User: The target is the Holliday junction ATP-dependent DNA helicase RuvB.

Target sequence: MEQIDALGLDELDRAFLRTLVNVYDGGPAGIEAIAATLGEERDTLEDVVEPYLLQIGFVRRTKRGREVTKQACEHLGLKYPKKMDPALREHKSDAEQPELFEQDNQ

Starting minibinder: SAYNRRVVEVLIKKMKEIEKAEKKIKDKKLKKEYKKARKEFKKERREYVLLLVSGEDTEEAKKRLQKVGRKVNKLARKAKRLEKEAQ

In silico complex, binder last:
Amino acid sequence: MEQIDALGLDELDRAFLRTLVNVYDGGPAGIEAIAATLGEERDTLEDVVEPYLLQIGFVRRTKRGREVTKQACEHLGLKYPKKMDPALREHKSDAEQPELFEQDNQ
Amino acid sequence: SAYNRRVVEVLIKKMKEIEKAEKKIKDKKLKKEYKKARKEFKKERREYVLLLVSGEDTEEAKKRLQKVGRKVNKLARKAKRLEKEAQ
Repeated sequence: MEQIDALGLDELDRAFLRTLVNVYDGGPAGIEAIAATLGEERDTLEDVVEPYLLQIGFVRRTKRGREVTKQACEHLGLKYPKKMDPALREHKSDAEQPELFEQDNQ
Repeated sequence: SAYNRRVVEVLIKKMKEIEKAEKKIKDKKLKKEYKKARKEFKKERREYVLLLVSGEDTEEAKKRLQKVGRKVNKLARKAKRLEKEAQ
């Protein structure tokens, strides 16, 4: 079931923005990396999702990829990564790795 | 964050491994079974990722994803065994 917010963003639109913020620290991130993250087709993101986000100023394109804007973070209630923000939240735990899948050697 | 990025990298790598292994399966019945498990994995992965990037609780979705991952691994082992027996 699809939930649409006050600006007409659906779940996929918001996931695109949250991926930029919460996985790529605001960007830049290539469209193929975002697509791979979400398990979506690149064309779906480029043709369906991105045009509106560019139009309303929630995403901008740079030479290195897509970046989220402060407006988008404000809309979603997210802290704008200042790139801004130094990676100080993560500077002490660079050795921590999640193990999601067991080795299958038994 | 760095944790989320690391998780996403693991998921992307696992998905590529699954797709590559599917192409190598020669037994038609097993390949169909594996394809079904891959589709289940893709669905659970999407649910897990959506929760992860939203900062929501991921524990239930993580468990479901891990369960399907074990199913996929089991089928991949079976496929390898059948290939060795055919040689």

Expert: All structures and effects here are computed predictions, and none is confirmed by experiment.

User: The first candidate has glutamine in place of Arg46, a binder helix 2 residue that forms a salt bridge with the target's Glu40. How does it fare?

Expert: It is predicted to be harmful, and the binder has no reliable placement. Neutral glutamine cannot pair charges with Glu40, which probably explains the loss. The starting design remains the template, the best so far.

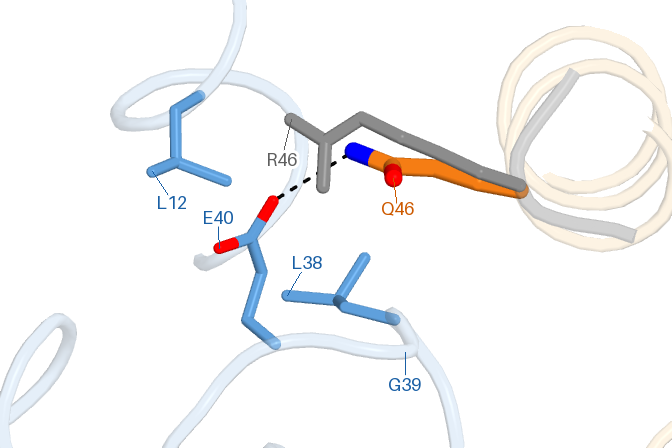
Glutamine (orange) in place of Arg46 (gray), with target residues Leu38, Gly39 and Glu40 in blue. In every panel, a dashed line is a polar contact in that particular model; the text goes by what most predictions agree on, which may be fewer bonds.

User: What about alanine in place of Arg5 with methionine in place of Gln66? In helix 1, Arg5 touches the target's Val23 and Tyr24; in helix 3, Gln66 hydrogen-bonds to its Leu100 backbone.

Expert: The pair is predicted to be harmful, leaving the binding mode uncertain. Alanine offers less surface and methionine cannot donate that hydrogen bond, so either could be responsible.

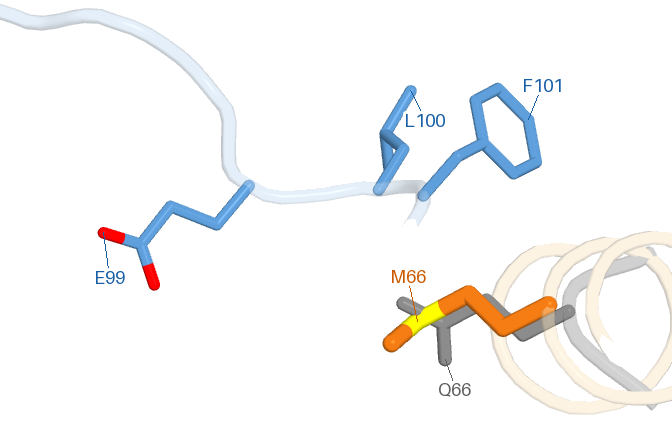
Methionine in place of Gln66, near target Glu99, Leu100 and Phe101.

User: And arginine in place of Lys14, which lies in helix 1 against the target's Phe101?

Expert: This is predicted to be harmless but no improvement, so the template stays. Arg14 makes no lasting contact, and the binder's Arg6 loses its hydrogen bond to target Gln97. Neither contact seems essential.

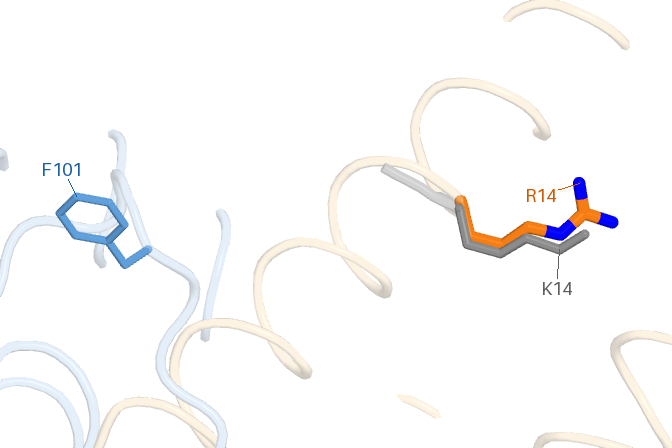
Arginine in place of Lys14, beside target Phe101.

User: What does phenylalanine in place of Ser54 do? That helix 2 serine only grazes the target's Arg18.

Expert: It is predicted to be very helpful, and this candidate becomes the template. Phe54 rests against target Glu11, Arg14, Ala15 and Arg18, although the binder's Arg6 loses its bond to Gln97. The ring probably covers helix surface that serine cannot reach: even charged side chains have nonpolar stems that suit an aromatic neighbor.

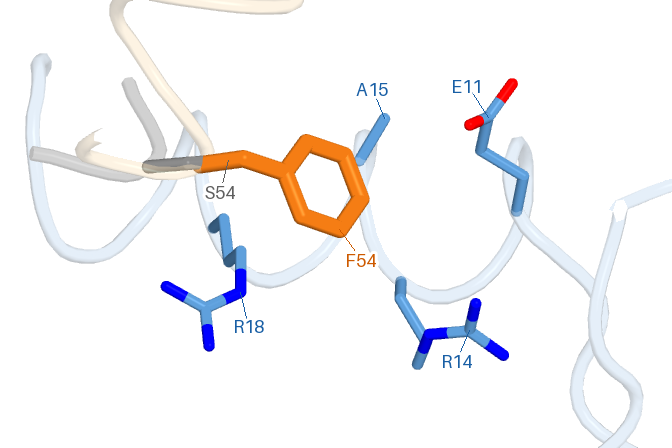
Phenylalanine in place of Ser54, with target Glu11, Arg14, Ala15 and Arg18.

User: Consider glycine in place of Asn4 and methionine in place of Val49. Asn4, in helix 1, hydrogen-bonds to the target's Asn22 backbone and touches Val23; Val49, in helix 2, meets its Thr37.

Expert: Together they are predicted to be very harmful, with no dependable bound arrangement. Glycine removes a bonding side chain and may loosen the helix, while methionine may crowd Thr37. Their effects cannot be separated.

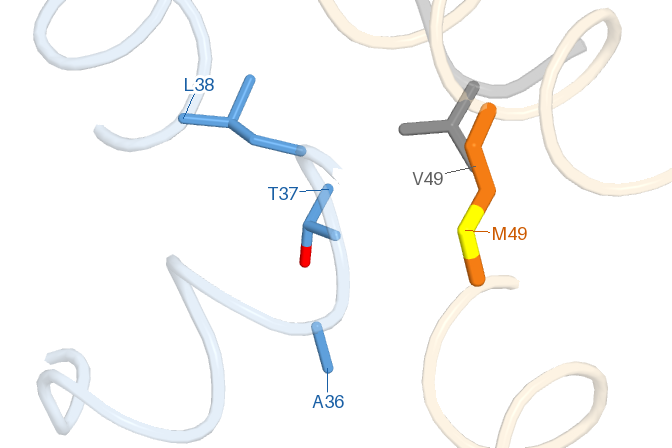
Methionine in place of Val49, near target Ala36, Thr37 and Leu38.

User: How about glutamine in place of Val53? This helix 2 valine contacts the target's Arg18, and its backbone hydrogen-bonds to Asn22.

Expert: That single change is predicted to be severely harmful, and the binder's position becomes uncertain. A backbone bond needs no particular side chain, so the likelier problem is a longer, polar group in a space suited to valine.

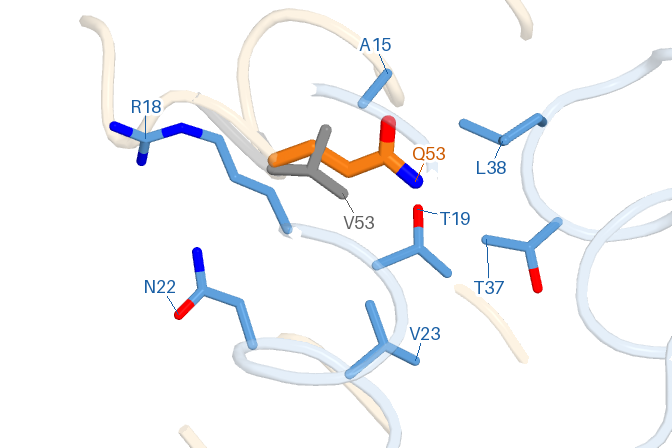
Glutamine in place of Val53, overlaid on the template's pose near target Arg18, Thr19, Asn22 and Val23.

User: Arg6, in helix 1, leans on the target's Pro98. What happens with glutamine in place of Arg6?

Expert: The substitution is predicted to be harmless, with no gain. Gln6 has no persistent partner, and the binder's Lys62 loses touch with target Leu100, suggesting that both contacts are dispensable.

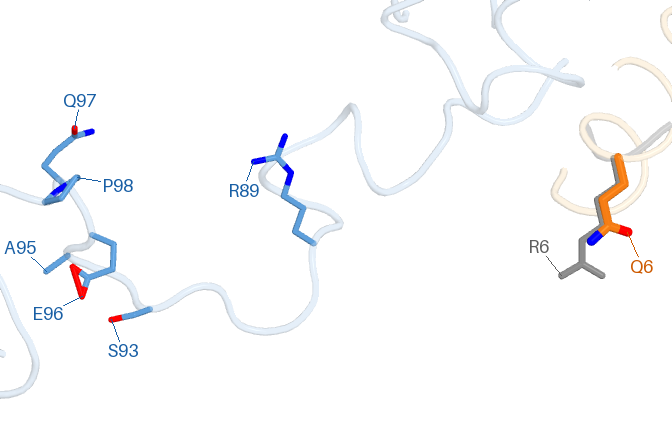
Glutamine in place of Arg6, near target Ala95, Gln97 and Pro98.

User: And lysine in place of Arg6, at that same Pro98 contact?

Expert: It too is predicted to be harmless, and the template keeps arginine. Lys6 touches target Ala95 and Pro98. Since all three residues fare alike, neither charge nor these loop contacts appear to matter much here.

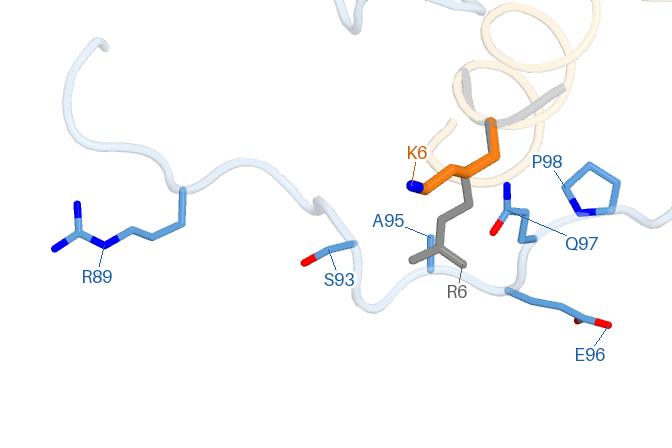
Lysine in place of Arg6, near target Ala95, Gln97 and Pro98.

User: What of alanine in place of Arg77, a helix 3 residue with no regular target contact?

Expert: This is predicted to be harmful. Ala77 makes no steady contact either, but the binder's Gln66 loses its bond to the target's Leu100 backbone. Direct contacts don't explain the result; attraction to the target's acidic tail is one possibility.

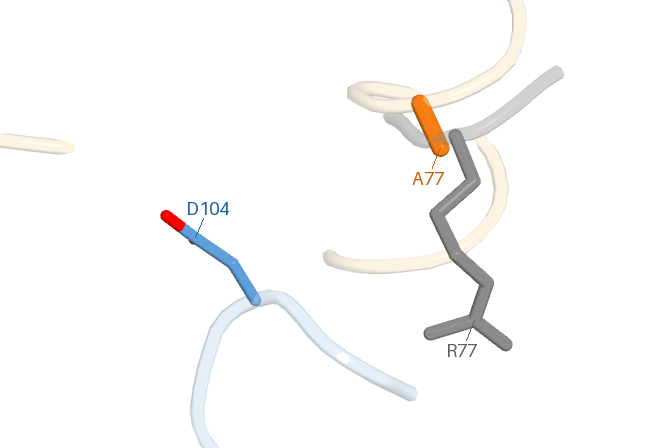
Alanine in place of Arg77, near target Asp104.

User: Suppose there is phenylalanine in place of Gln66, the helix 3 residue bonded to the target's Leu100 backbone.

Expert: That candidate is predicted to be harmful. Phe66 finds no stable partner, and the binder's Asn4 slips off target Val23. Like methionine, phenylalanine lacks an amide, so this position probably needs a hydrogen-bond donor more than nonpolar bulk.

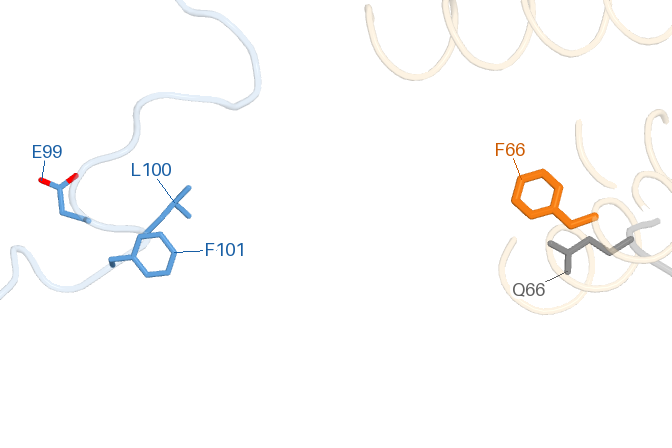
Phenylalanine in place of Gln66, near target Glu99, Leu100 and Phe101.

User: What about alanine in place of Val53 plus alanine in place of Lys80? Val53 meets the target's Arg18 and Asn22, while Lys80, in helix 3, hydrogen-bonds to its Gln106 backbone.

Expert: The combination is predicted to be very harmful, and no trustworthy complex emerges. Alanine may underfill the space where glutamine also fares badly, but the change at Lys80 could contribute.

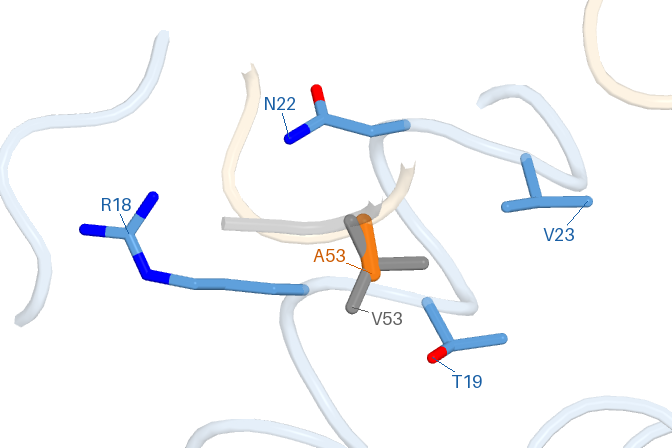
Alanine in place of Val53, near target Arg18, Thr19, Asn22 and Val23.

User: In the template, Arg5 touches the target's Tyr24. How does leucine in place of Arg5 compare?

Expert: It is predicted to be harmless, though no better, and is not kept. Leu5 contacts both Val23 and Tyr24 of the target, so nonpolar surface seems able to stand in for arginine's charged side chain.

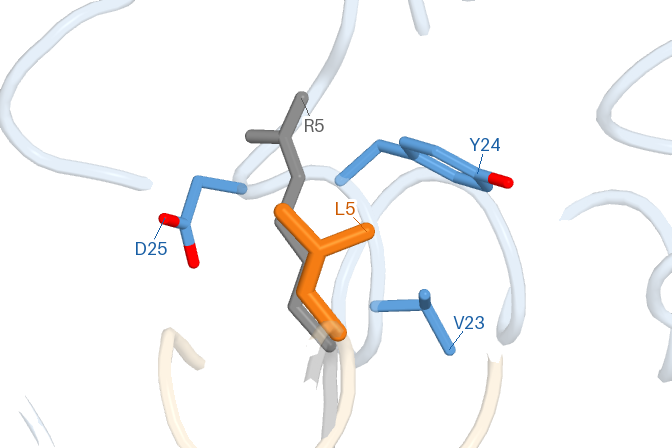
Leucine in place of Arg5, near target Val23, Tyr24 and Asp25.

User: And tyrosine in place of Arg5 with serine in place of Lys80? The old residues contact the target's Tyr24 and Gln106, respectively.

Expert: This pair is predicted to be helpful, and both substitutions join Phe54 in the template. Tyr5 lies against Tyr24, while Ser80 has no lasting target contact. Contact between aromatic rings may help, but neither change is isolated. The Gln106 bond looks expendable, pointing toward position 53 in the earlier double alanine candidate.

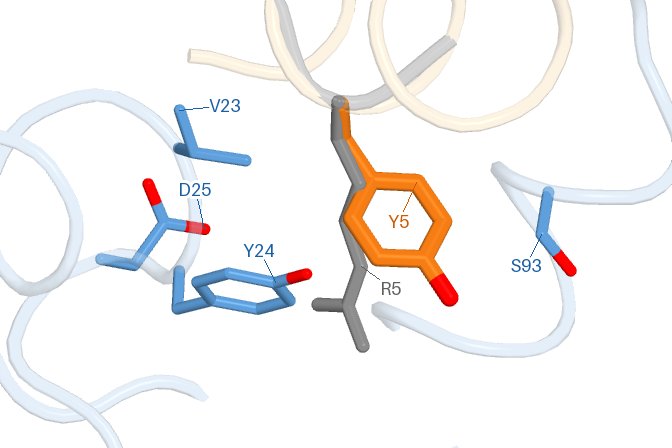
Tyrosine in place of Arg5, near target Val23, Tyr24 and Asp25.

User: Take glycine in place of Ala2 and tyrosine in place of Val10, both in helix 1. Ala2 brushes the target's Lys92, and Val10 contacts its Gln97, Leu100 and Phe101.

Expert: These are jointly predicted to be harmful. Neither new residue holds a target contact. The binder's Tyr5 gains Val23, but its Leu11 and Lys14 both lose Phe101. Bulky tyrosine may displace the target's tail, though glycine could also weaken the helix.

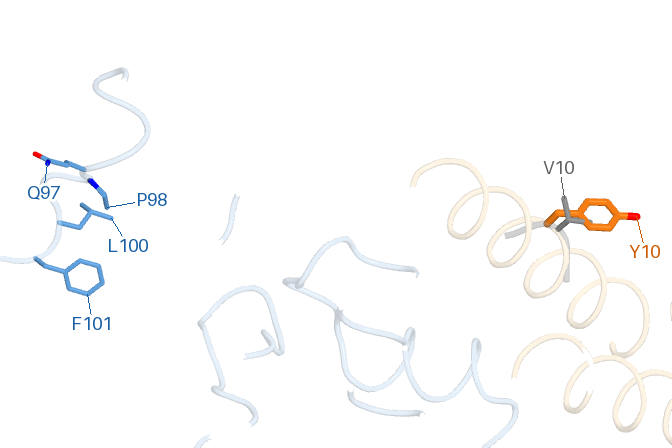
Tyrosine in place of Val10, near target Gln97, Leu100 and Phe101.

User: What about isoleucine in place of Val7, which sits in helix 1 against the target's Pro98?

Expert: The change is predicted to be harmless, and the template stands. Ile7 does not keep a steady contact, another sign that individual contacts with Pro98 contribute little.

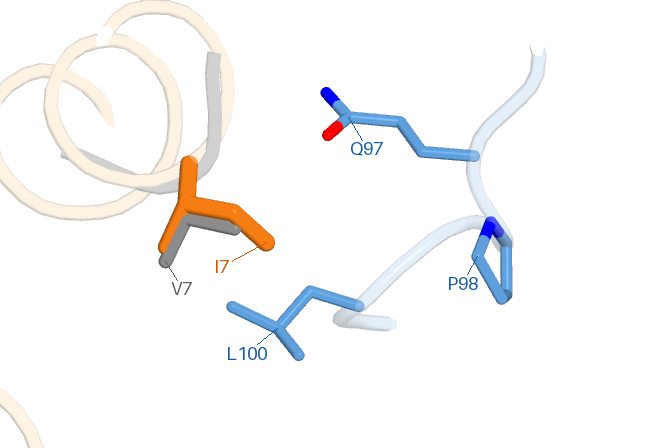
Isoleucine in place of Val7, near target Gln97, Pro98 and Leu100.

User: Lys42, in helix 2, only just reaches the target's Gly39. What does histidine in place of Lys42 do?

Expert: It is predicted to be helpful and enters the template. His42 nestles against Gly39 and hydrogen-bonds to its backbone, and the binder's Arg46 now does both too. Glycine leaves the backbone accessible, and a compact polar ring probably suits it better than flexible lysine.

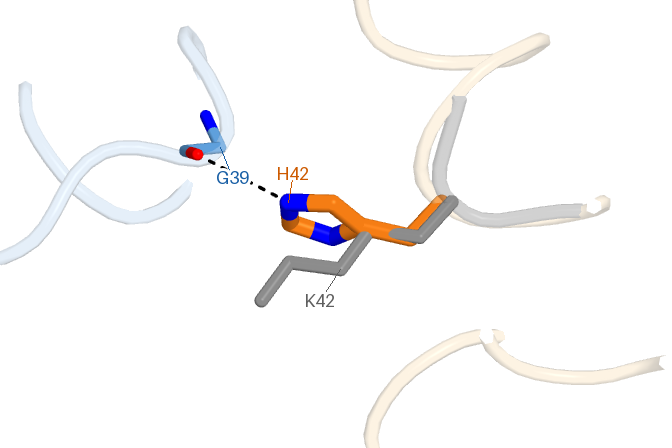
Histidine in place of Lys42, beside target Gly39.

User: How about phenylalanine in place of Tyr5 with aspartate in place of Leu11? Tyr5 touches the target's Tyr24; Leu11, in helix 1, contacts its Leu100 and Phe101.

Expert: This candidate is predicted to be highly harmful, with no reliable binding mode. Aspartate is the likelier cause, since it puts a charge against two hydrophobic residues and position 5 tolerates varied side chains. Neither substitution is tested alone, however.

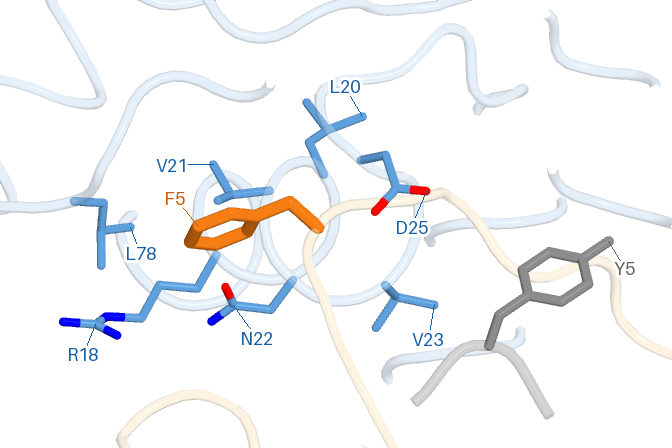
Phenylalanine in place of Tyr5, overlaid on the template's pose near target Asn22, Val23 and Asp25.

User: Which design is best overall?

Expert: It is the template with Tyr5, His42, Phe54 and Ser80, predicted to be far better than the start and to form a confidently modelled interface.

Final sequence: SAYNYRVVEVLIKKMKEIEKAEKKIKDKKLKKEYKKARKEFHKERREYVLLLVFGEDTEEAKKRLQKVGRKVNKLARKASRLEKEAQ

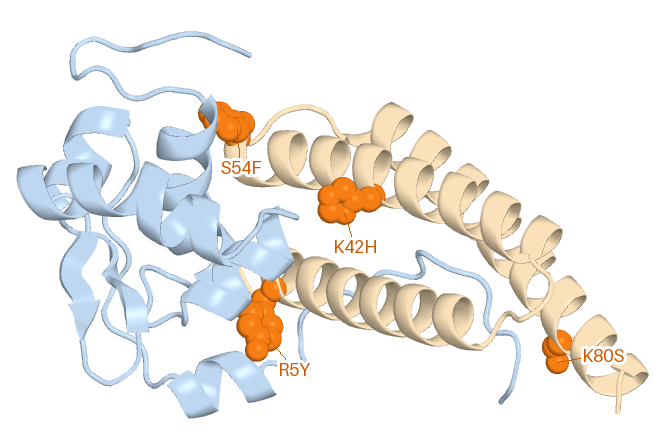
The final complex, with the target pale blue, the binder pale orange and side chains that differ from the start as orange spheres.

User: What does this target want from a binder?

Expert: The predictions favor an aromatic ring at binder position 54, covering the target helix from Glu11 to Arg18, beside a compact valine at 53. At the target's Gly39 and Glu40, they favor histidine at 42 for a backbone hydrogen bond and arginine at 46 for a salt bridge.

For the target's Leu100 and Phe101, they favor glutamine at 66 and, on evidence from paired changes, modest hydrophobic residues at 10 and 11. Paired changes also tentatively support the binder's Asn4, Tyr5 and Val49. Its Arg77 is worth keeping, and pairs with target Asp104 in the final model. Positions 6, 7 and 14 accept the modest changes tried.

The predictions argue against glutamine at 46 or 53, nonpolar bulk at 66, and probably alanine at 53, a large ring at 10 or a negative charge at 11.